The target is the copper chaperone CopZ from Mycobacterium.

Target sequence: MTTTILTLPGISSQMCKPAIEGIVAAIEGVAAVDVDVPAKTVTIIHRDNAARLVEAIEEEGFHVADTKMTANSTEVAIELSDYAI

Starting minibinder sequence: SPAEERRRLEEFLEAVERPSGRRARVERYLASGEEVQAMVNALRRMSLEELREIARRLERVIERDRAEMSEEEYGFLKPVLIHVRRLIKAAQ

A model of the two together, with the target as the first chain:
Amino acid sequence: MTTTILTLPGISSQMCKPAIEGIVAAIEGVAAVDVDVPAKTVTIIHRDNAARLVEAIEEEGFHVADTKMTANSTEVAIELSDYAI
Amino acid sequence: SPAEERRRLEEFLEAVERPSGRRARVERYLASGEEVQAMVNALRRMSLEELREIARRLERVIERDRAEMSEEEYGFLKPVLIHVRRLIKAAQ
């Protein structure tokens, strides 16, 4: 699993949270998604590479200004169950 | 109440369809998480046909008024439309 944090400057209201979470949750390989409206970030826990996530978000008109990825350690990430949907 | 939340959503839609009142109504929603939550609650309860009609109304507003619509107005209305479209897809 990979944790990807996207910065979306276009997040401007609480309405963006359900809208963006709906886009991302529909993508195969996504285990969790969280939108932080004040921070303007989308945090995604997923399997495959992030390109499909960014593409889906940008197709809906949200510009992605920054991408940060954290590669998960297999032995540590597997024992933590907090990332289950 | 579910009936009140539904009434508030209809008032919102009518207000944004009128350019003269749209900015003030959107600003109220930008300032209030409670208003947004009430809208989300009302949308969750709507039938597929009702959601399709809401989507058409919002699409018409955006198509008609995009050039004169402020960034704040569009930045709220577009996410509402996106959410409605996702609810339609989930209900099919």

Every structure and binding effect here is a computer prediction, not a measurement.

## Variant 1

Can you estimate whether the binder replacements L30→H + P79→W improve, impair or maintain binding?

Prediction: They likely impair it severely. Binder L30 grazed target S13, and binder P79, in helix 5, rested against target M15 and C16. No reliable complex is now modelled, perhaps because tryptophan crowds that site. The starting sequence remains the working design until a variant beats it.

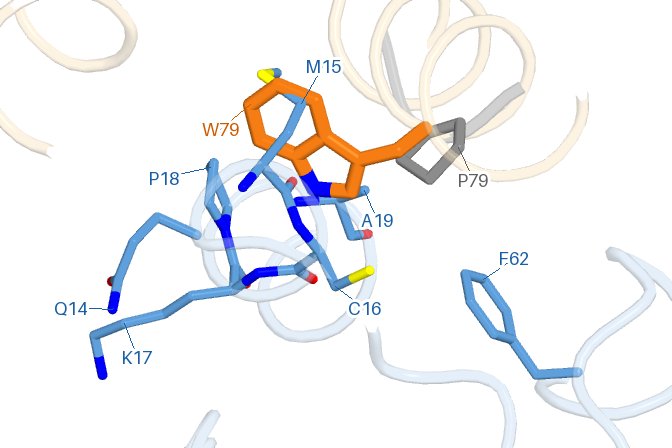
P79→W overlaid on the earlier pose, with the old side chain gray, the new one orange and target residues, including M15 and C16, blue. Only one of the repeated predictions is pictured each time, with dashes for its possible hydrogen bonds; the text counts only contacts that most of the models share.

## Variant 2

Does G75→H make this binder stickier to the target?

Prediction: No, less sticky. The helix 5 glycine skimmed target loop residues S12 and S13. With histidine the binder's placement becomes uncertain, suggesting that a ring fits poorly here.

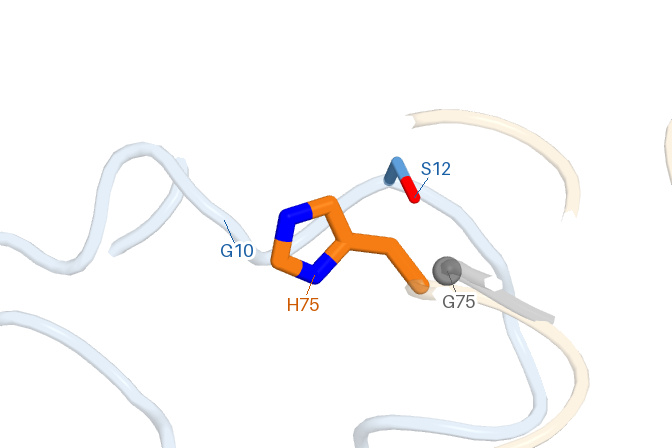
G75→H near target G10 and S12.

## Variant 3

Would the I82→H variant bind less well than the working design?

Prediction: Yes, far less well. The helix 5 isoleucine lay against target A19 and F62. Histidine yields no dependable complex, plausibly because its polar ring suits this hydrophobic patch badly.

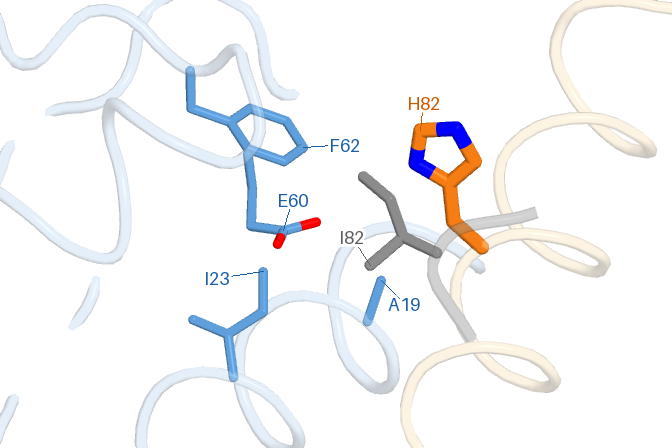
I82→H near target A19, I23, E60 and F62.

## Variant 4

If V80→I were made, would you call the result a stronger or weaker binder?

Prediction: Weaker. This helix 5 valine pressed on target M15. One extra carbon leaves the docking unresolved, which suggests a snug fit around the methionine.

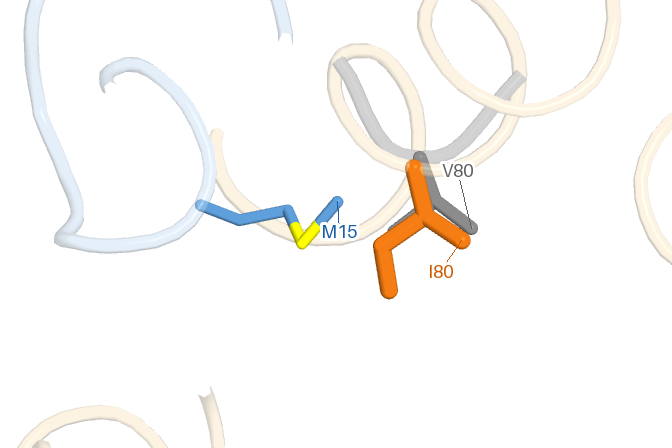
V80→I beside target M15.

## Variant 5

What does G75→N do to the strength of the complex?

Prediction: Nothing notable. Asparagine keeps the faint contact with target S12 and loses the one with S13. This edge apparently accommodates a small amide more easily than histidine's ring.

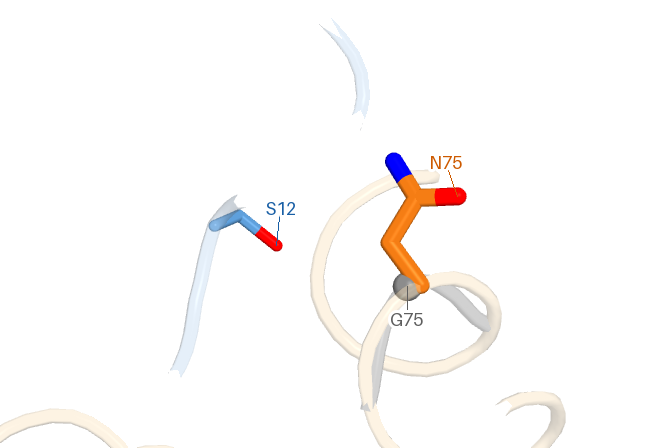
G75→N beside target S12.

## Variant 6

Does the G33→A + G75→D variant enhance binding?

Prediction: Yes, it enhances binding. Binder A33 adds a light touch on target Q14, while binder D75 skims target S12 and S13 as glycine did. Replacing flexible glycines may steady helices 3 and 5, though neither replacement can be credited alone. Both enter the working design.

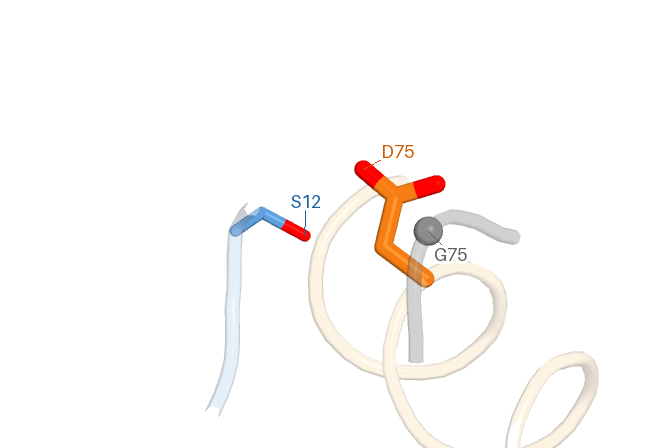
G75→D beside target S12.

## Variant 7

Would you expect P79→V + R86→P to improve, impair or maintain binding?

Prediction: The pair likely maintains it. Valine, compact and nonpolar like proline, preserves the contacts with target M15 and C16. Farther along helix 5, binder R86 leaned on target I23, whereas P86 finds no lasting partner. Neither replacement is kept.

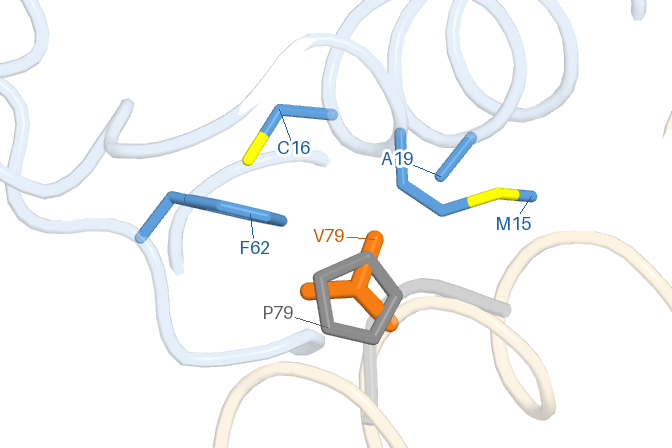
P79→V near target M15, C16, A19 and F62.

## Variant 8

Does L30→M + I82→W make the binder stickier?

Prediction: No, much less sticky. In the working design, binder L30 meets target S13, and binder I82 nestles among target A19, I23 and F62. The variant cannot be placed reliably. Tryptophan may be too large for that patch, although methionine could also contribute.

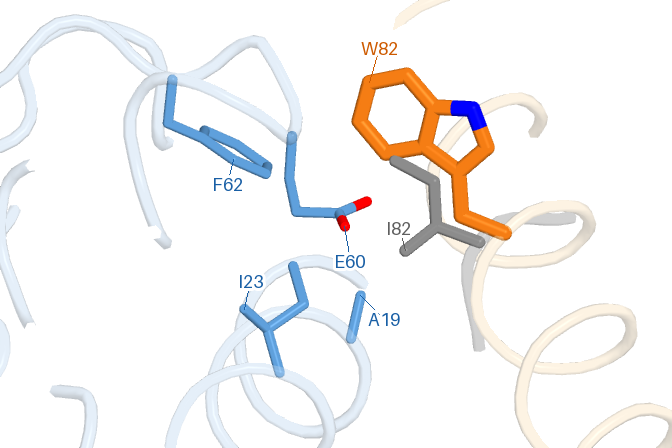
I82→W near target A19, I23, E60 and F62.

## Variant 9

Would the P79→N variant bind less well than the working design?

Prediction: Yes, less well. Asparagine retains target M15 and C16 and also reaches A19. Meanwhile, binder H83 loses target A19, and binder R86 gains target G22. The likely cost is burying a polar amide against a largely nonpolar surface.

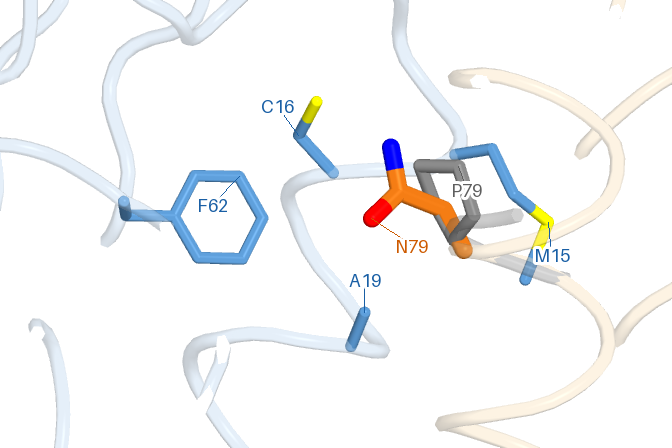
P79→N near target M15, C16, A19 and F62.

## Variant 10

Would L30→S + Q37→F give a stronger or weaker binder?

Prediction: Much weaker. Binder L30, in helix 2, rested on target S13, while binder Q37, in helix 3, had no consistent target contact. No convincing complex emerges, and the old contacts do not reveal which replacement is responsible.

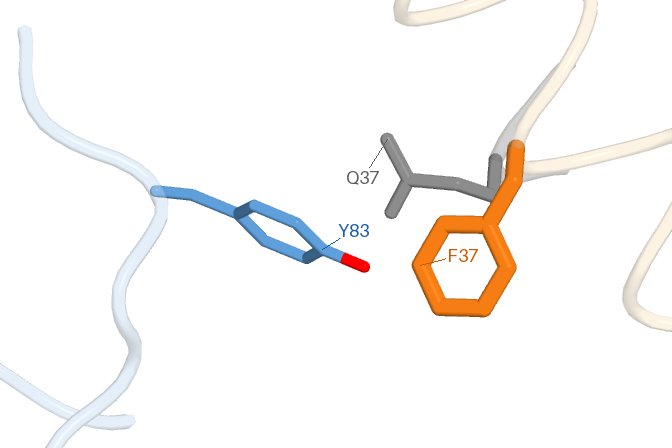
Q37→F overlaid on the earlier pose, near target Y83.

## Variant 11

What does A33→S + R86→F do to the strength of the complex?

Prediction: Nothing notable. Serine gives up alanine's light contact with target Q14, and phenylalanine lies on target G22 where arginine met I23. The effects may be small or may cancel, and neither replacement is kept.

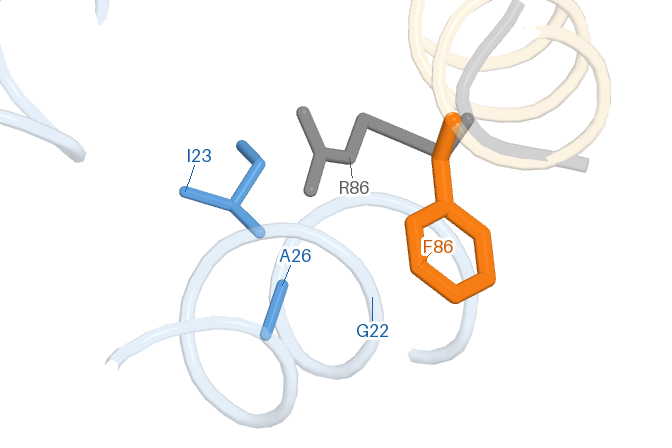
R86→F near target G22, I23 and A26.

## Variant 12

Does the V40→A variant enhance binding?

Prediction: No, it greatly reduces binding. The helix 3 valine sat against target P18, and with alanine the binder has no clear placement. The shorter side chain probably leaves a gap in the hydrophobic packing.

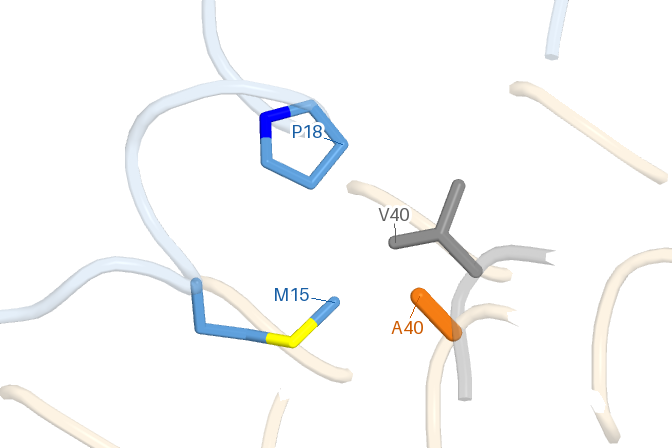
V40→A near target M15 and P18.

## Variant 13

Can you estimate whether P79→W + H83→E improves, impairs or maintains binding?

Prediction: It likely impairs binding severely. Binder P79 contacted target M15 and C16. Binder H83 covered target M15, P18 and A19 and hydrogen-bonded to the P18 backbone. No trustworthy complex remains. Bulk at binder position 79, a buried charge at 83, or both could explain this.

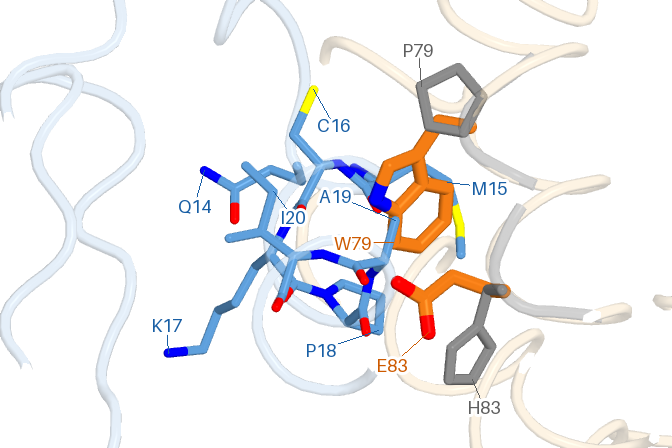
P79→W + H83→E overlaid on the earlier pose, near target M15, C16, P18 and A19.

## Variant 14

Does V36→W make the binder stickier?

Prediction: No, far less sticky. This helix 3 valine fitted against target Q14 and M15. Tryptophan leaves the docking uncertain, probably because its double ring has no room there.

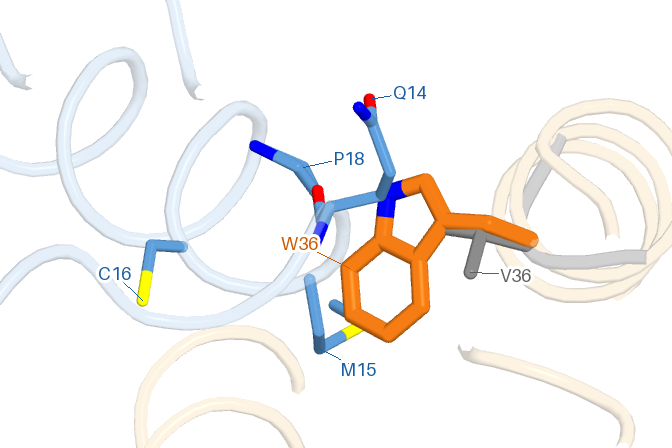
V36→W overlaid on the earlier pose, near target Q14 and M15.

## Variant 15

Would the R86→Y variant bind less well than the working design?

Prediction: No, it would bind better. Tyrosine trades arginine's contact with target I23 for G22, where the absence of a side chain lets a ring approach the helix. Phenylalanine reached G22 without a gain, so either the hydroxyl matters or the accompanying A33→S masked a benefit. Y86 joins the working design.

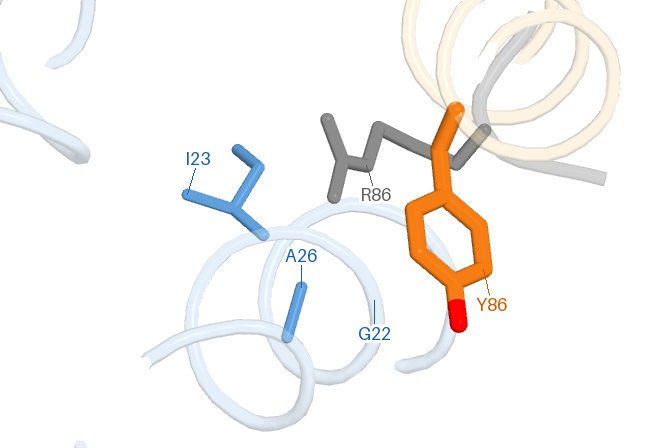
R86→Y near target G22, I23 and A26.

## Variant 16

If V40→Y + K78→N were made, would you call the binder stronger or weaker?

Prediction: Much weaker. Binder V40 met target P18, while binder K78, in helix 5, only brushed target E60. The variant has no well-defined docking. Tyrosine may overfill the valine's space, and removing lysine may sacrifice some charge attraction.

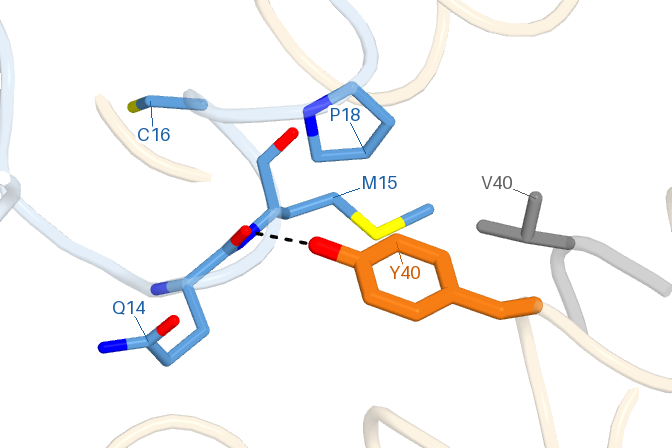
V40→Y near target Q14, M15, C16 and P18.

## Variant 17

What does P79→K + Y86→M do to the strength of the complex?

Prediction: It weakens it sharply. Proline lay on target M15 and C16, and tyrosine on target G22, but the variant yields no reliable arrangement. A long, charged lysine probably suits the nonpolar site poorly, and losing the aromatic ring may add to the cost.

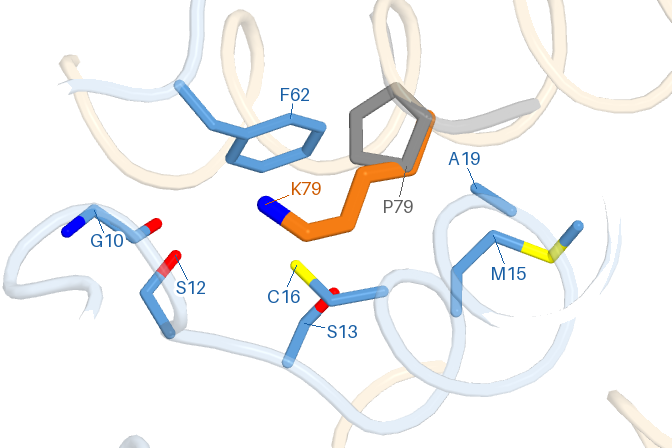
P79→K overlaid on the earlier pose, near target M15, C16, A19 and F62.

## Variant 18

Does the L30→A + H83→F variant enhance binding?

Prediction: Yes, it enhances binding. Alanine grazes target S13 as leucine did. Phenylalanine covers target M15, P18 and A19 like histidine, but without the backbone hydrogen bond. A more hydrophobic ring may outweigh that loss, though alanine's share is unknown. Both are carried forward.

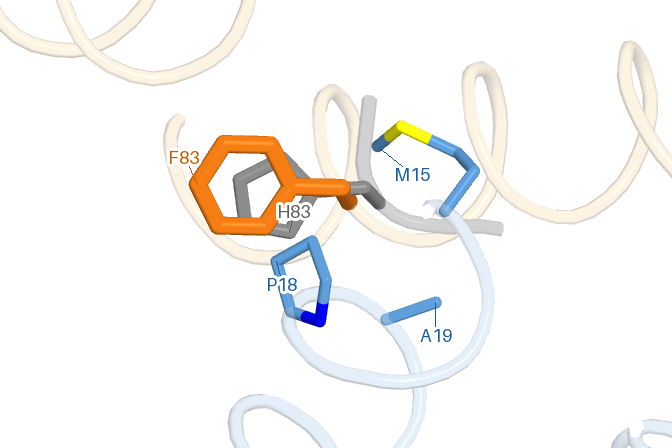
H83→F near target M15, P18 and A19.

## Variant 19

Would you expect A33→D to improve, impair or maintain binding?

Prediction: It likely improves binding. Aspartate turns a light touch on target Q14 into closer packing, plausibly because it is longer and suits glutamine's polar amide. Binder V40 also shifts from target P18 to M15, and binder I82 gains target E60. D33 is kept.

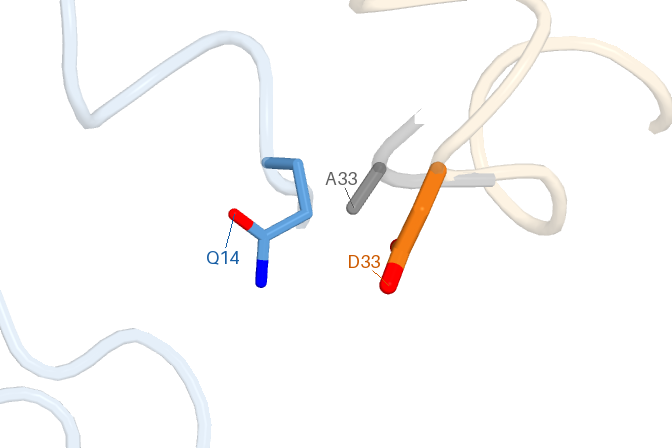
A33→D beside target Q14.

## What the predictions favor

The best design carries L30→A + G33→D + G75→D + H83→F + R86→Y. It is predicted to bind far better than the start, with a confidently modelled interface.

Final sequence: SPAEERRRLEEFLEAVERPSGRRARVERYAASDEEVQAMVNALRRMSLEELREIARRLERVIERDRAEMSEEEYDFLKPVLIFVRYLIKAAQ

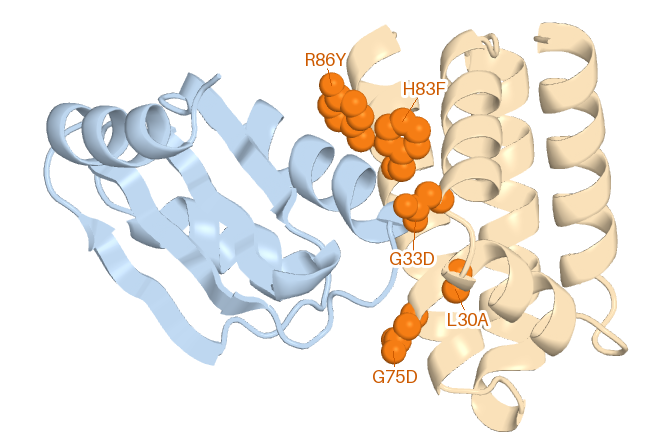
The final complex, with the target pale blue, the binder pale orange and side chains that differ from the start as orange spheres.

The predictions favor a close hydrophobic fit around target M15, formed by binder V36 and V40 from helix 3 and F76, P79, V80 and F83 from helix 5. Valine is preferred over the alternatives tried at binder positions 36, 40 and 80. Position 79 suits a compact nonpolar residue, and 82 suits isoleucine against target A19 and I23. Aromatic rings fit at binder position 83, over target M15 and P18, and at 86, where tyrosine meets target G22.

At the polar edge, the predictions favor aspartate at binder position 33, beside target Q14. Binder D75, A30 and F83 also belong to the best design, but each was tested only as part of a pair.

The changes to avoid in the binder are added bulk at 36 or 80, shrinking V40, and polar side chains at 79 or 82. Histidine at 75 is also disfavored. Large aromatics at 40, 79 and 82 look risky too, though that evidence comes from paired replacements.